# A helical minibinder against a DUF1885 family protein

The target was a DUF1885 family protein from Thermoactinomycetaceae, or possibly one domain of it.

Target sequence: MKKSTYIRLVNGSTQPDISLDEVQSLLDLYVARMKKTGEQLDWDYASAAFPYEPIVREENGISYLTLTPTDPELYHGFWLGVGKEDDSTPFIQIVLPKSATHGDVGKANEYAKFLAKELKGQLSLFNQSVLHNEFKK

Its site was mostly helical, with loops along the edges, and mixed nonpolar and aromatic side chains with charged ones. The binder, 71 residues long, faced it with its second and third helices.

Starting binder: SEARLLYEKYRKRFEEGIEDFTLEDLKEFVRQVEADWRSYSPSEKVRFINLISEMVYYLAFEREERRLLAQ

Predicted starting complex, target first:
Amino acid sequence: MKKSTYIRLVNGSTQPDISLDEVQSLLDLYVARMKKTGEQLDWDYASAAFPYEPIVREENGISYLTLTPTDPELYHGFWLGVGKEDDSTPFIQIVLPKSATHGDVGKANEYAKFLAKELKGQLSLFNQSVLHNEFKK
Amino acid sequence: SEARLLYEKYRKRFEEGIEDFTLEDLKEFVRQVEADWRSYSPSEKVRFINLISEMVYYLAFEREERRLLAQ
């Protein structure tokens, strides 16, 4: 079954709006940070961290970012989009198609947590629970 | 299987000792995974990649932040 998770920009978030270009820039930051840490492992972890070729597509006037798998035996891919809910709450949406592998689910969760942390956004998990991404005691 | 046992060992070590989990722990895990990599099924490979990703993410983004908040 297809599932979506959302990162919503709320009061306290780092910015009031989000574009698809900014989502791609944040994912580039994720890859750069993971690559830097992975170099200490004597393993090319950057490729394992982001096993996708991102491609911007447009359908019916709506742009979205497809993550096309570079290793289709392990990953089948998924999508990210941006939008606004109701009157003006901006969000990032991550969509896992029915064909998603366990690998895709893991990557989607990891990117969702990263995006929510960087934006100080409100993360709704695939079961639609709200997850606050700030450290609390 | 050997893959399942290795995965479960390091999942437990990571989850139960996250504040004590180090880069050296991760290096050892990766070394053991690489030793039998060619014999793992796609599902097993994905499980290892994802666990390594969680560990790398923790070391890259969360460990220092958690340490500062614990002070």
């Amino acid at each position: 079954m297809k599932k979506s998770t959302y990162i919503r920009l709320v009061n306290g978030s780092t910015q009031p709006d989000i574009s698809l270009d900014e989502v791609q820039s944040l994912l580039d930051l994720y890859v750069a940070r993971m690559k830097k840490t992975g170099e200490q492992l004597d393993w090319d972890y950057a490729s394992a961290a982001f096993p996708y070729e991102p491609i911007v597509r447009e359908e019916n006037g709506i742009s979205y970012l497809t993550l096309t798998p570079t290793d289709p035996e392990l990953y089948h891919g998924f999508w990210l989009g941006v939008g606004k809910e109701d009157d003006s709450t901006p969000f990032i949406q991550i969509v896992l198609p029915k064909s998603a592998t366990h690998g895709d689910v893991g990557k989607a969760n990891e990117y969702a947590k990263f995006l929510a942390k960087e934006l100080k956004g409100q993360l709704s998990l695939f079961n639609q629970s709200v997850l606050h991404n700030e450290f609390k005691k | 299987s050997e893959a399942r046992l290795l995965y479960e060992k390091y999942r437990k070590r990571f989850e139960e000792g996250i504040e004590d989990f180090t880069l050296e722990d991760l290096k050892e895990f990766v070394r053991q995974v690489e030793a039998d990599w060619r014999s793992y099924s796609p599902s097993e490979k994905v499980r290892f990649i994802n666990l390594i990703s969680e560990m790398v993410y923790y070391l890259a983004f969360e460990r220092e932040e958690r340490r500062l908040l614990a002070q």

All structures here were computer models, and the effects on binding were predicted from them rather than measured. Each candidate carried a pair of binder mutations and was compared with the incumbent, the best design up to that point.

## The rim and centre of the helical face

The first candidate combined L26H and E62K. Binder L26 had rested on target L41, while E62 had grazed target K117. Predicted binding was weaker, and no reliable bound arrangement emerged. A polar ring against leucine and a positive charge near lysine were both plausible liabilities.

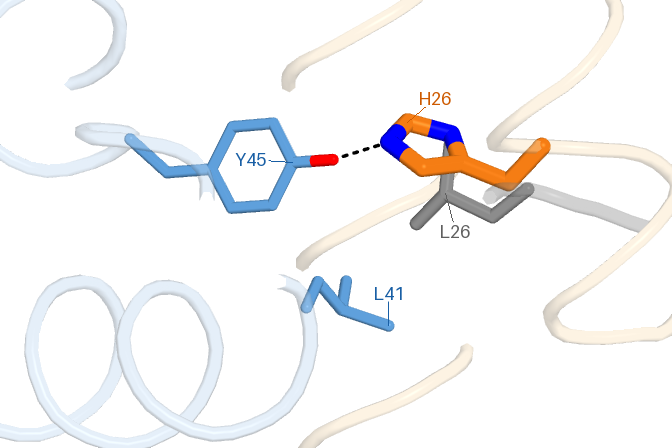
L26H beside target L41 and Y45, with the old side chain gray, the new one orange and target residues blue. Each close-up shows one of several predicted models, with close polar atoms joined by dashes; the text counts only contacts that most of the models share.

P42Y and V56Y replaced a proline that lay against target E73 and a valine nestled among target M34, T37 and Y45. The pair was expected to hurt. The model could not place the binder with confidence, perhaps because tyrosine was too large for the valine's space.

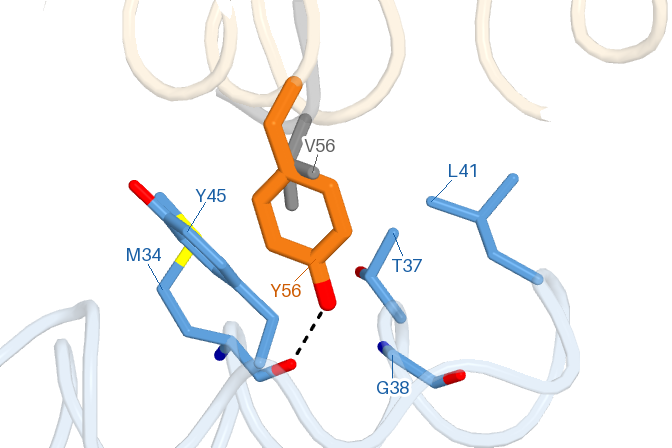
V56Y among target M34, T37, G38, L41 and Y45.

Next, P42Y, at the contact with target E73, was joined by A60D, where alanine had skimmed target R33 and T37. Predicted binding again weakened, and the placement was uncertain. Both candidates with P42Y had fared poorly, casting suspicion on it without clearing its partners.

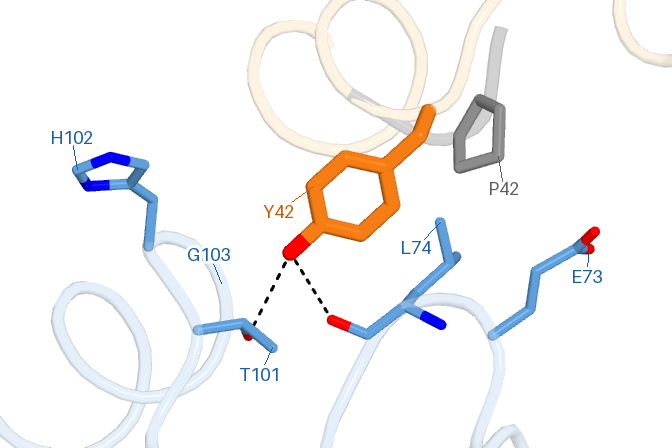
P42Y near target E73, L74, T101, H102 and G103.

I49L and F61Y followed. Binder I49 had brushed target Y45, A48, L74, Y75 and K107; F61 had packed against target R33 and F114, with a backbone hydrogen bond to K117. Predicted binding hardly moved. Leucine stayed loosely engaged, while tyrosine lost the hydrogen bond and lay against target R33, M34 and F114. Similar side chains apparently served similarly.

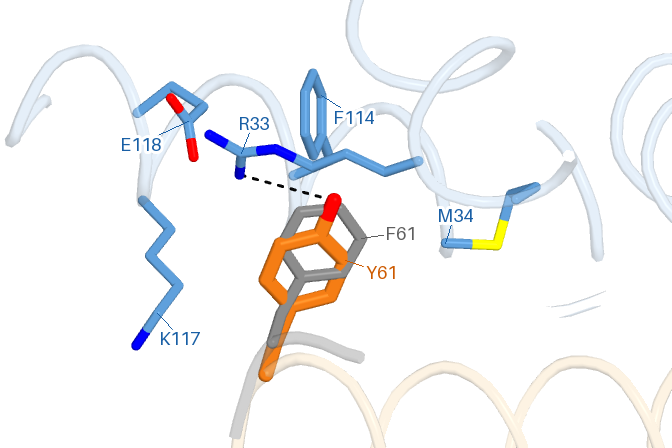
F61Y with target R33, M34, F114, K117 and E118.

Another candidate carried I52M, at a residue resting on target W43 and Y45, and E62D, at the glancing contact with target K117. It was expected to bind about as well as the incumbent. Methionine kept only W43, and aspartate formed a salt bridge with K117. A loss and a gain may have cancelled, or neither mattered much.

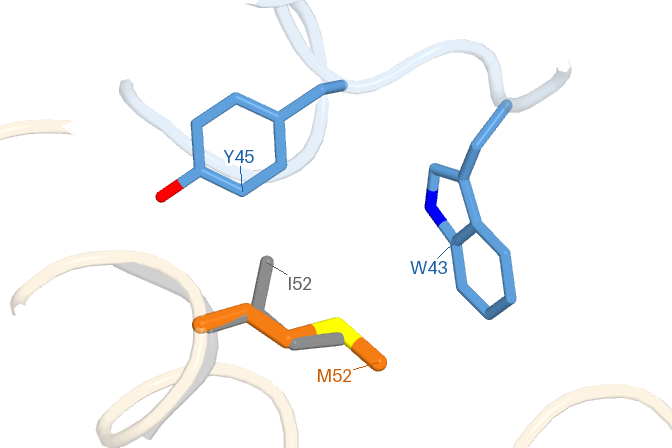
I52M beside target W43 and Y45.

E54K altered a residue with no stable target contact, and F61L removed the ring lying on target R33 and F114. The predicted effect was neutral. The lysine just reached target E110, the leucine packed against target R33, M34 and F114, and binder Y57 gained target K113. Position 61 did not seem to require an aromatic ring.

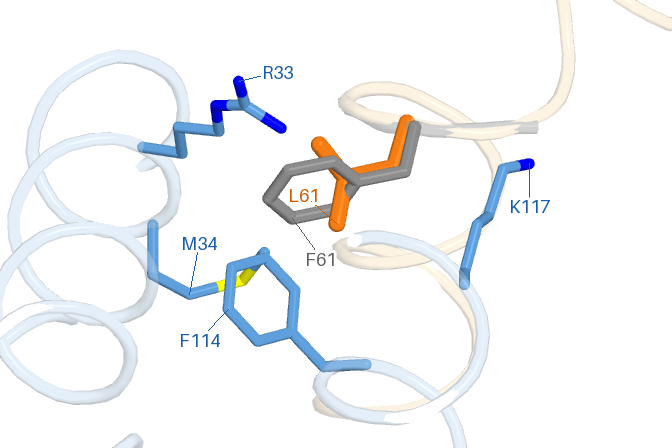
F61L with target R33, M34, F114 and K117.

## The flanks and the tryptophan patch

K27I and E65Y changed two charged residues. Binder K27 had lain along target Q40 and L41, hydrogen-bonding to the Q40 backbone, and E65 had formed a salt bridge with target K117. Predicted binding was essentially unchanged. Isoleucine made only faint contact and tyrosine nothing lasting, suggesting that these peripheral polar bonds, in competition with water, were worth little.

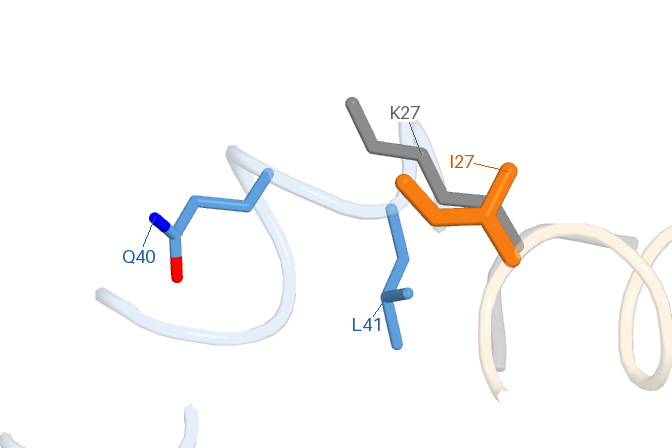
K27I near target Q40 and L41.

E34L came with R67L. Binder E34 had hovered at the edge of target D42 and W43, whereas R67, in a loop, had no steady partner. Predicted binding was far stronger, and this candidate became the incumbent, carrying both mutations forward.

L34 now packed on the target tryptophan, while L67 remained unengaged. The binder shifted, its F61 settling against target K117 and its Y57 leaving target F114. Replacing an acid near an aspartate with a nonpolar partner for the indole ring was the likeliest explanation, although R67L was never tested separately.

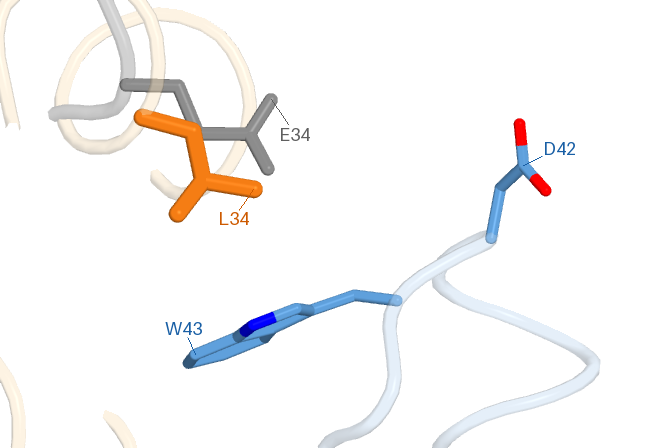
E34L beside target D42 and W43.

L26M and L34R then replaced the leucines resting on target L41 and W43, respectively. This was expected to hurt badly. Both new residues kept those partners, so the contacts alone did not explain the loss. Arginine's charged group may have been costly to shield from water on this patch.

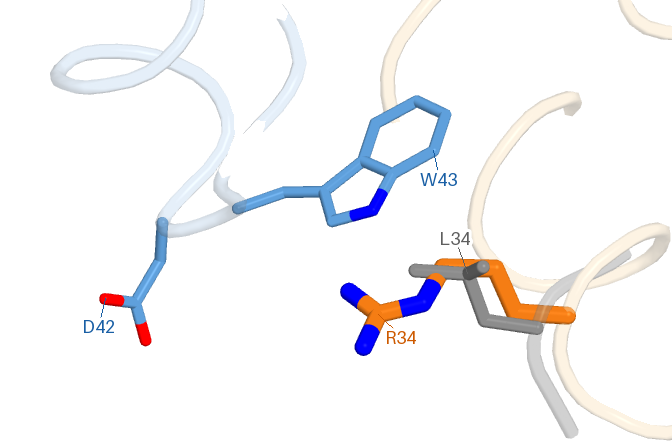
L34R beside target D42 and W43.

## The polar centre and neighbouring loops

In the incumbent, binder S53 hydrogen-bonded to target Y45, K107 and E110, and E65 paired with target K117. A candidate with S53Q and E65P left predicted binding about level. Glutamine retained the bond to K107 and leaned on E110, while proline made no steady contact. The centre evidently tolerated a longer polar residue, and the outer salt bridge again looked dispensable.

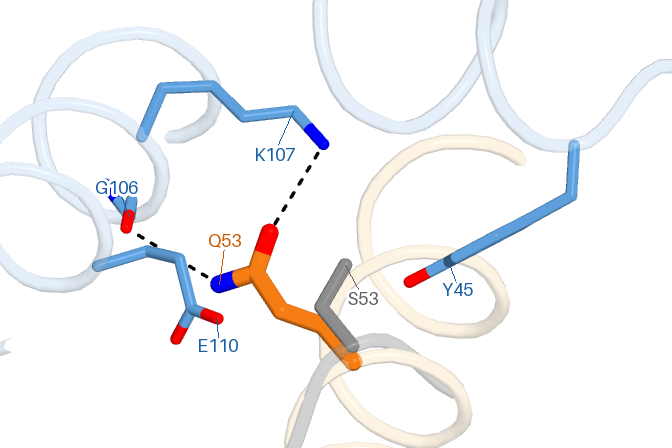
S53Q among target Y45, G106, K107 and E110.

L34F enlarged the residue on target W43, and S53M replaced the serine bonded to target Y45, K107 and E110. Predicted binding became much weaker. Phenylalanine still met W43, but methionine, making no hydrogen bonds, spread across target M34, W43, A48, A49 and E110.

The binder moved: its Y57 and A60 gained target M34 and T37, respectively, while V30 lost target L41 and W43, and F61 lost target K117. The added nonpolar bulk seemed to have displaced a better fit.

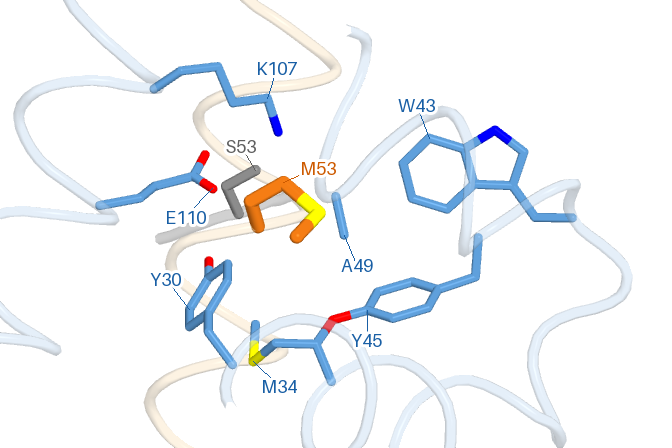
S53M among target Y30, M34, W43, Y45, A49, K107 and E110.

K27H was paired with V46N. Binder K27 by now only skirted target Q40 and L41, while V46 sat against target L74, H102 and G103. The expected harm was large. Histidine packed on L41, and asparagine hydrogen-bonded to the L74 backbone, keeping L74 and G103 but losing H102. Binder L23 and Y57 also gained contacts. The cost of burying an amide in a valine's place may have outweighed those additions.

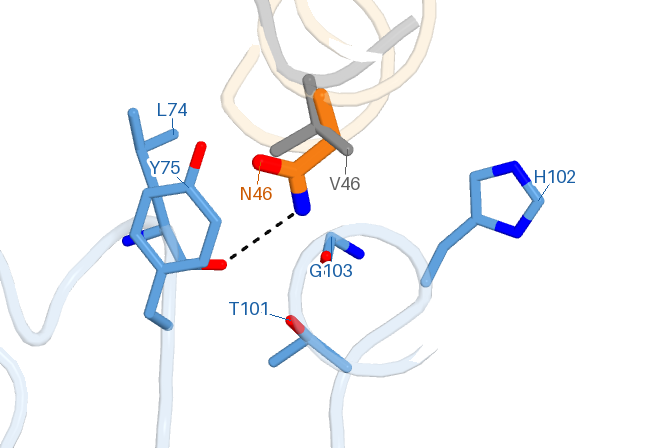
V46N with target L74, Y75, T101, H102 and G103.

I49W enlarged a residue lightly touching target A48, L74, Y75 and K107, while V56G stripped the side chain held among target M34, T37 and Y45. Predicted binding fell sharply, and no dependable complex was modelled. Tryptophan could have crowded the interface, and glycine could have left a cavity and loosened the helix.

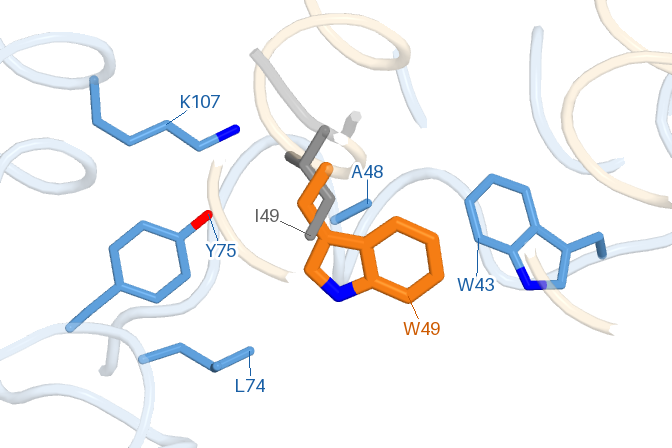
I49W near target W43, A48, L74, Y75 and K107.

L26V shortened the residue on target L41, and S53E introduced an acid where serine had bonded to target Y45, K107 and E110. Together they were expected to hurt. Glutamate packed on Y45 and formed a salt bridge with K107, but came close to the like charge of E110. Valine kept L41; binder V30 lost it, although L23 and K27 gained packing nearby. Repulsion or altered packing could have been responsible.

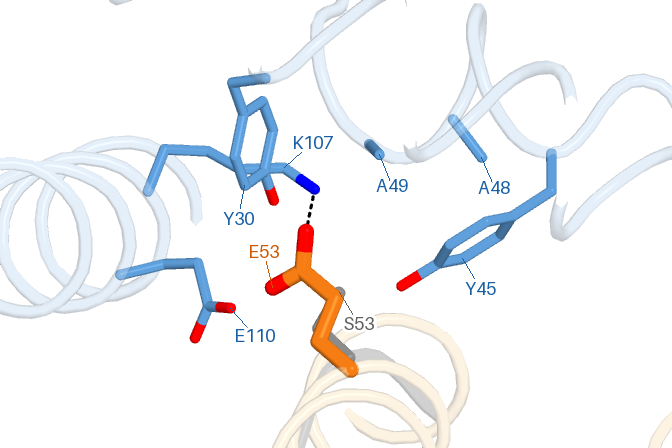
S53E among target Y30, Y45, A48, A49, K107 and E110.

## Across the two contact helices

L34G removed the side chain on target W43, while F61Y changed the ring against target R33, M34 and K117. Weaker binding was predicted. Glycine made no lasting contact; tyrosine hydrogen-bonded to R33 and stayed on K117. Since F61Y had appeared in a neutral candidate, albeit before the binder shifted, losing the leucine was the more probable cause.

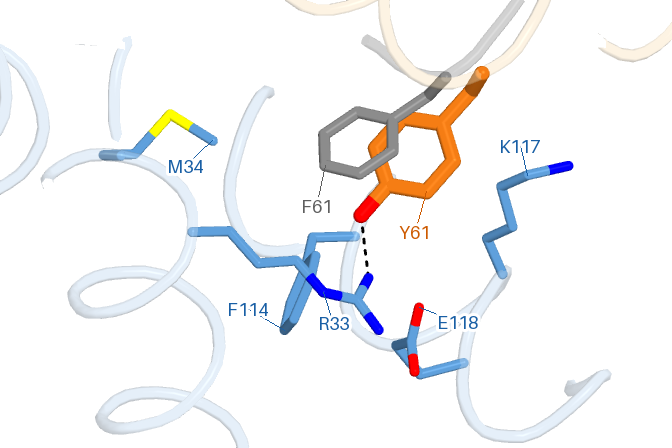
F61Y beside target R33, M34, F114, K117 and E118.

K27M, at the faint contact with target Q40 and L41, accompanied L34F, on target W43. Predicted binding was far weaker. Methionine remained marginal and phenylalanine kept W43, but the binder shifted. Although its L23 and Y57 gained contacts, its V30, V46 and F61 lost target W43, H102 and K117, respectively. Both candidates with L34F had moved and fared badly, suggesting that the ring fitted poorly.

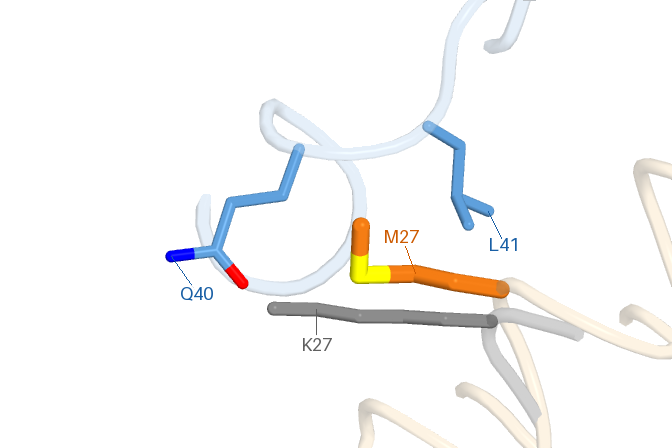
K27M near target Q40 and L41.

E16A changed a first-helix residue with no steady target contact, and V46I extended the valine against target L74, H102 and G103. The pair was expected neither to help nor to hurt. Alanine stayed unengaged and isoleucine preserved the valine's partners, consistent with a preference for branched nonpolar residues there.

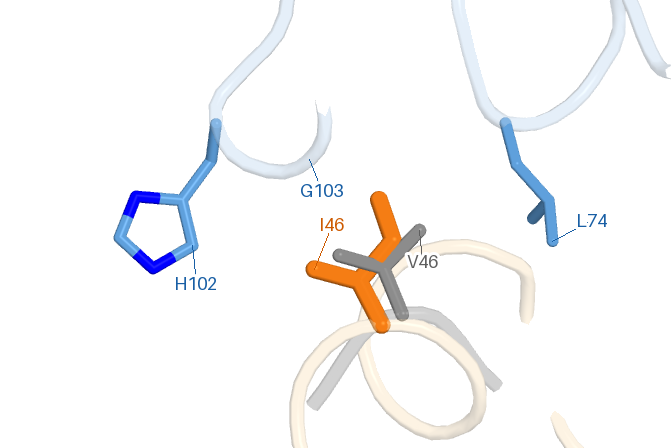
V46I with target L74, H102 and G103.

N50Q and S53D altered neighbouring helical turns. Binder N50 had brushed target H102, G103 and G106, while S53 had hydrogen-bonded to target Y45, K107 and E110. Predicted binding was stronger, and the candidate became the incumbent.

Glutamine packed on G106. Aspartate kept the hydrogen bond to Y45, formed a salt bridge with K107 and rested against E110. Being shorter than glutamate, it may have reached the lysine with less repulsion from E110, although Q50 could have shared the credit.

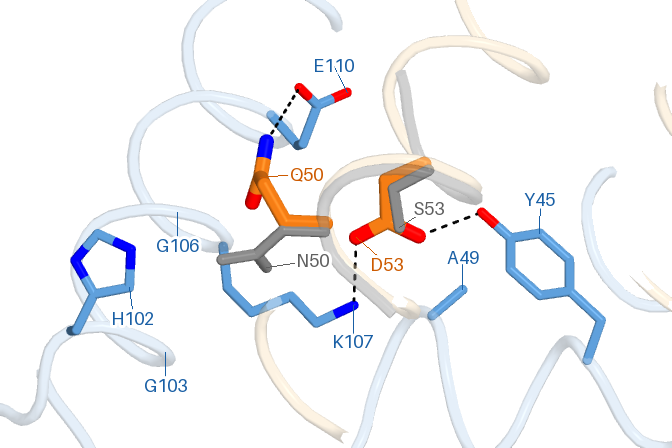
S53D and N50Q among target Y45, A49, H102, G103, G106, K107 and E110.

## What the site asked of a binder

That candidate was the best overall. It carried E34L, N50Q, S53D and R67L, had a confidently modelled interface, and was predicted to bind far more strongly than the starting design.

Final binder: SEARLLYEKYRKRFEEGIEDFTLEDLKEFVRQVLADWRSYSPSEKVRFIQLIDEMVYYLAFEREERLLLAQ

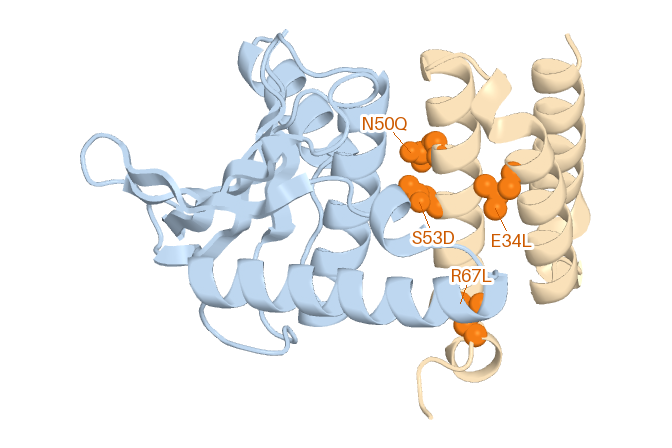
The final complex, with the target pale blue, the binder pale orange and side chains differing from the start as orange spheres.

The predictions favored moderately sized nonpolar residues over target L41, W43 and Y45, supplied by binder L26, V30, L34 and I52. Leucine was the preferred choice at position 34. Binder V56 fitted among target M34, T37 and Y45, and valine or isoleucine at position 46 covered target L74 and G103, with binder P42 nearby on target E73.

At the polar centre, they favored aspartate at position 53, engaging target Y45 and K107, together with glutamine at position 50 against target G106. Binder positions 61 and 65 were more forgiving, and added salt bridges or hydrogen bonds did not reliably improve predicted binding.

Because mutations came in pairs, the warnings were provisional. The predictions argued against arginine, phenylalanine or glycine at binder position 34, methionine or glutamate at 53, tyrosine or glycine at 56, asparagine at 46, tryptophan at 49, tyrosine at 42, and histidine, methionine or valine at 26.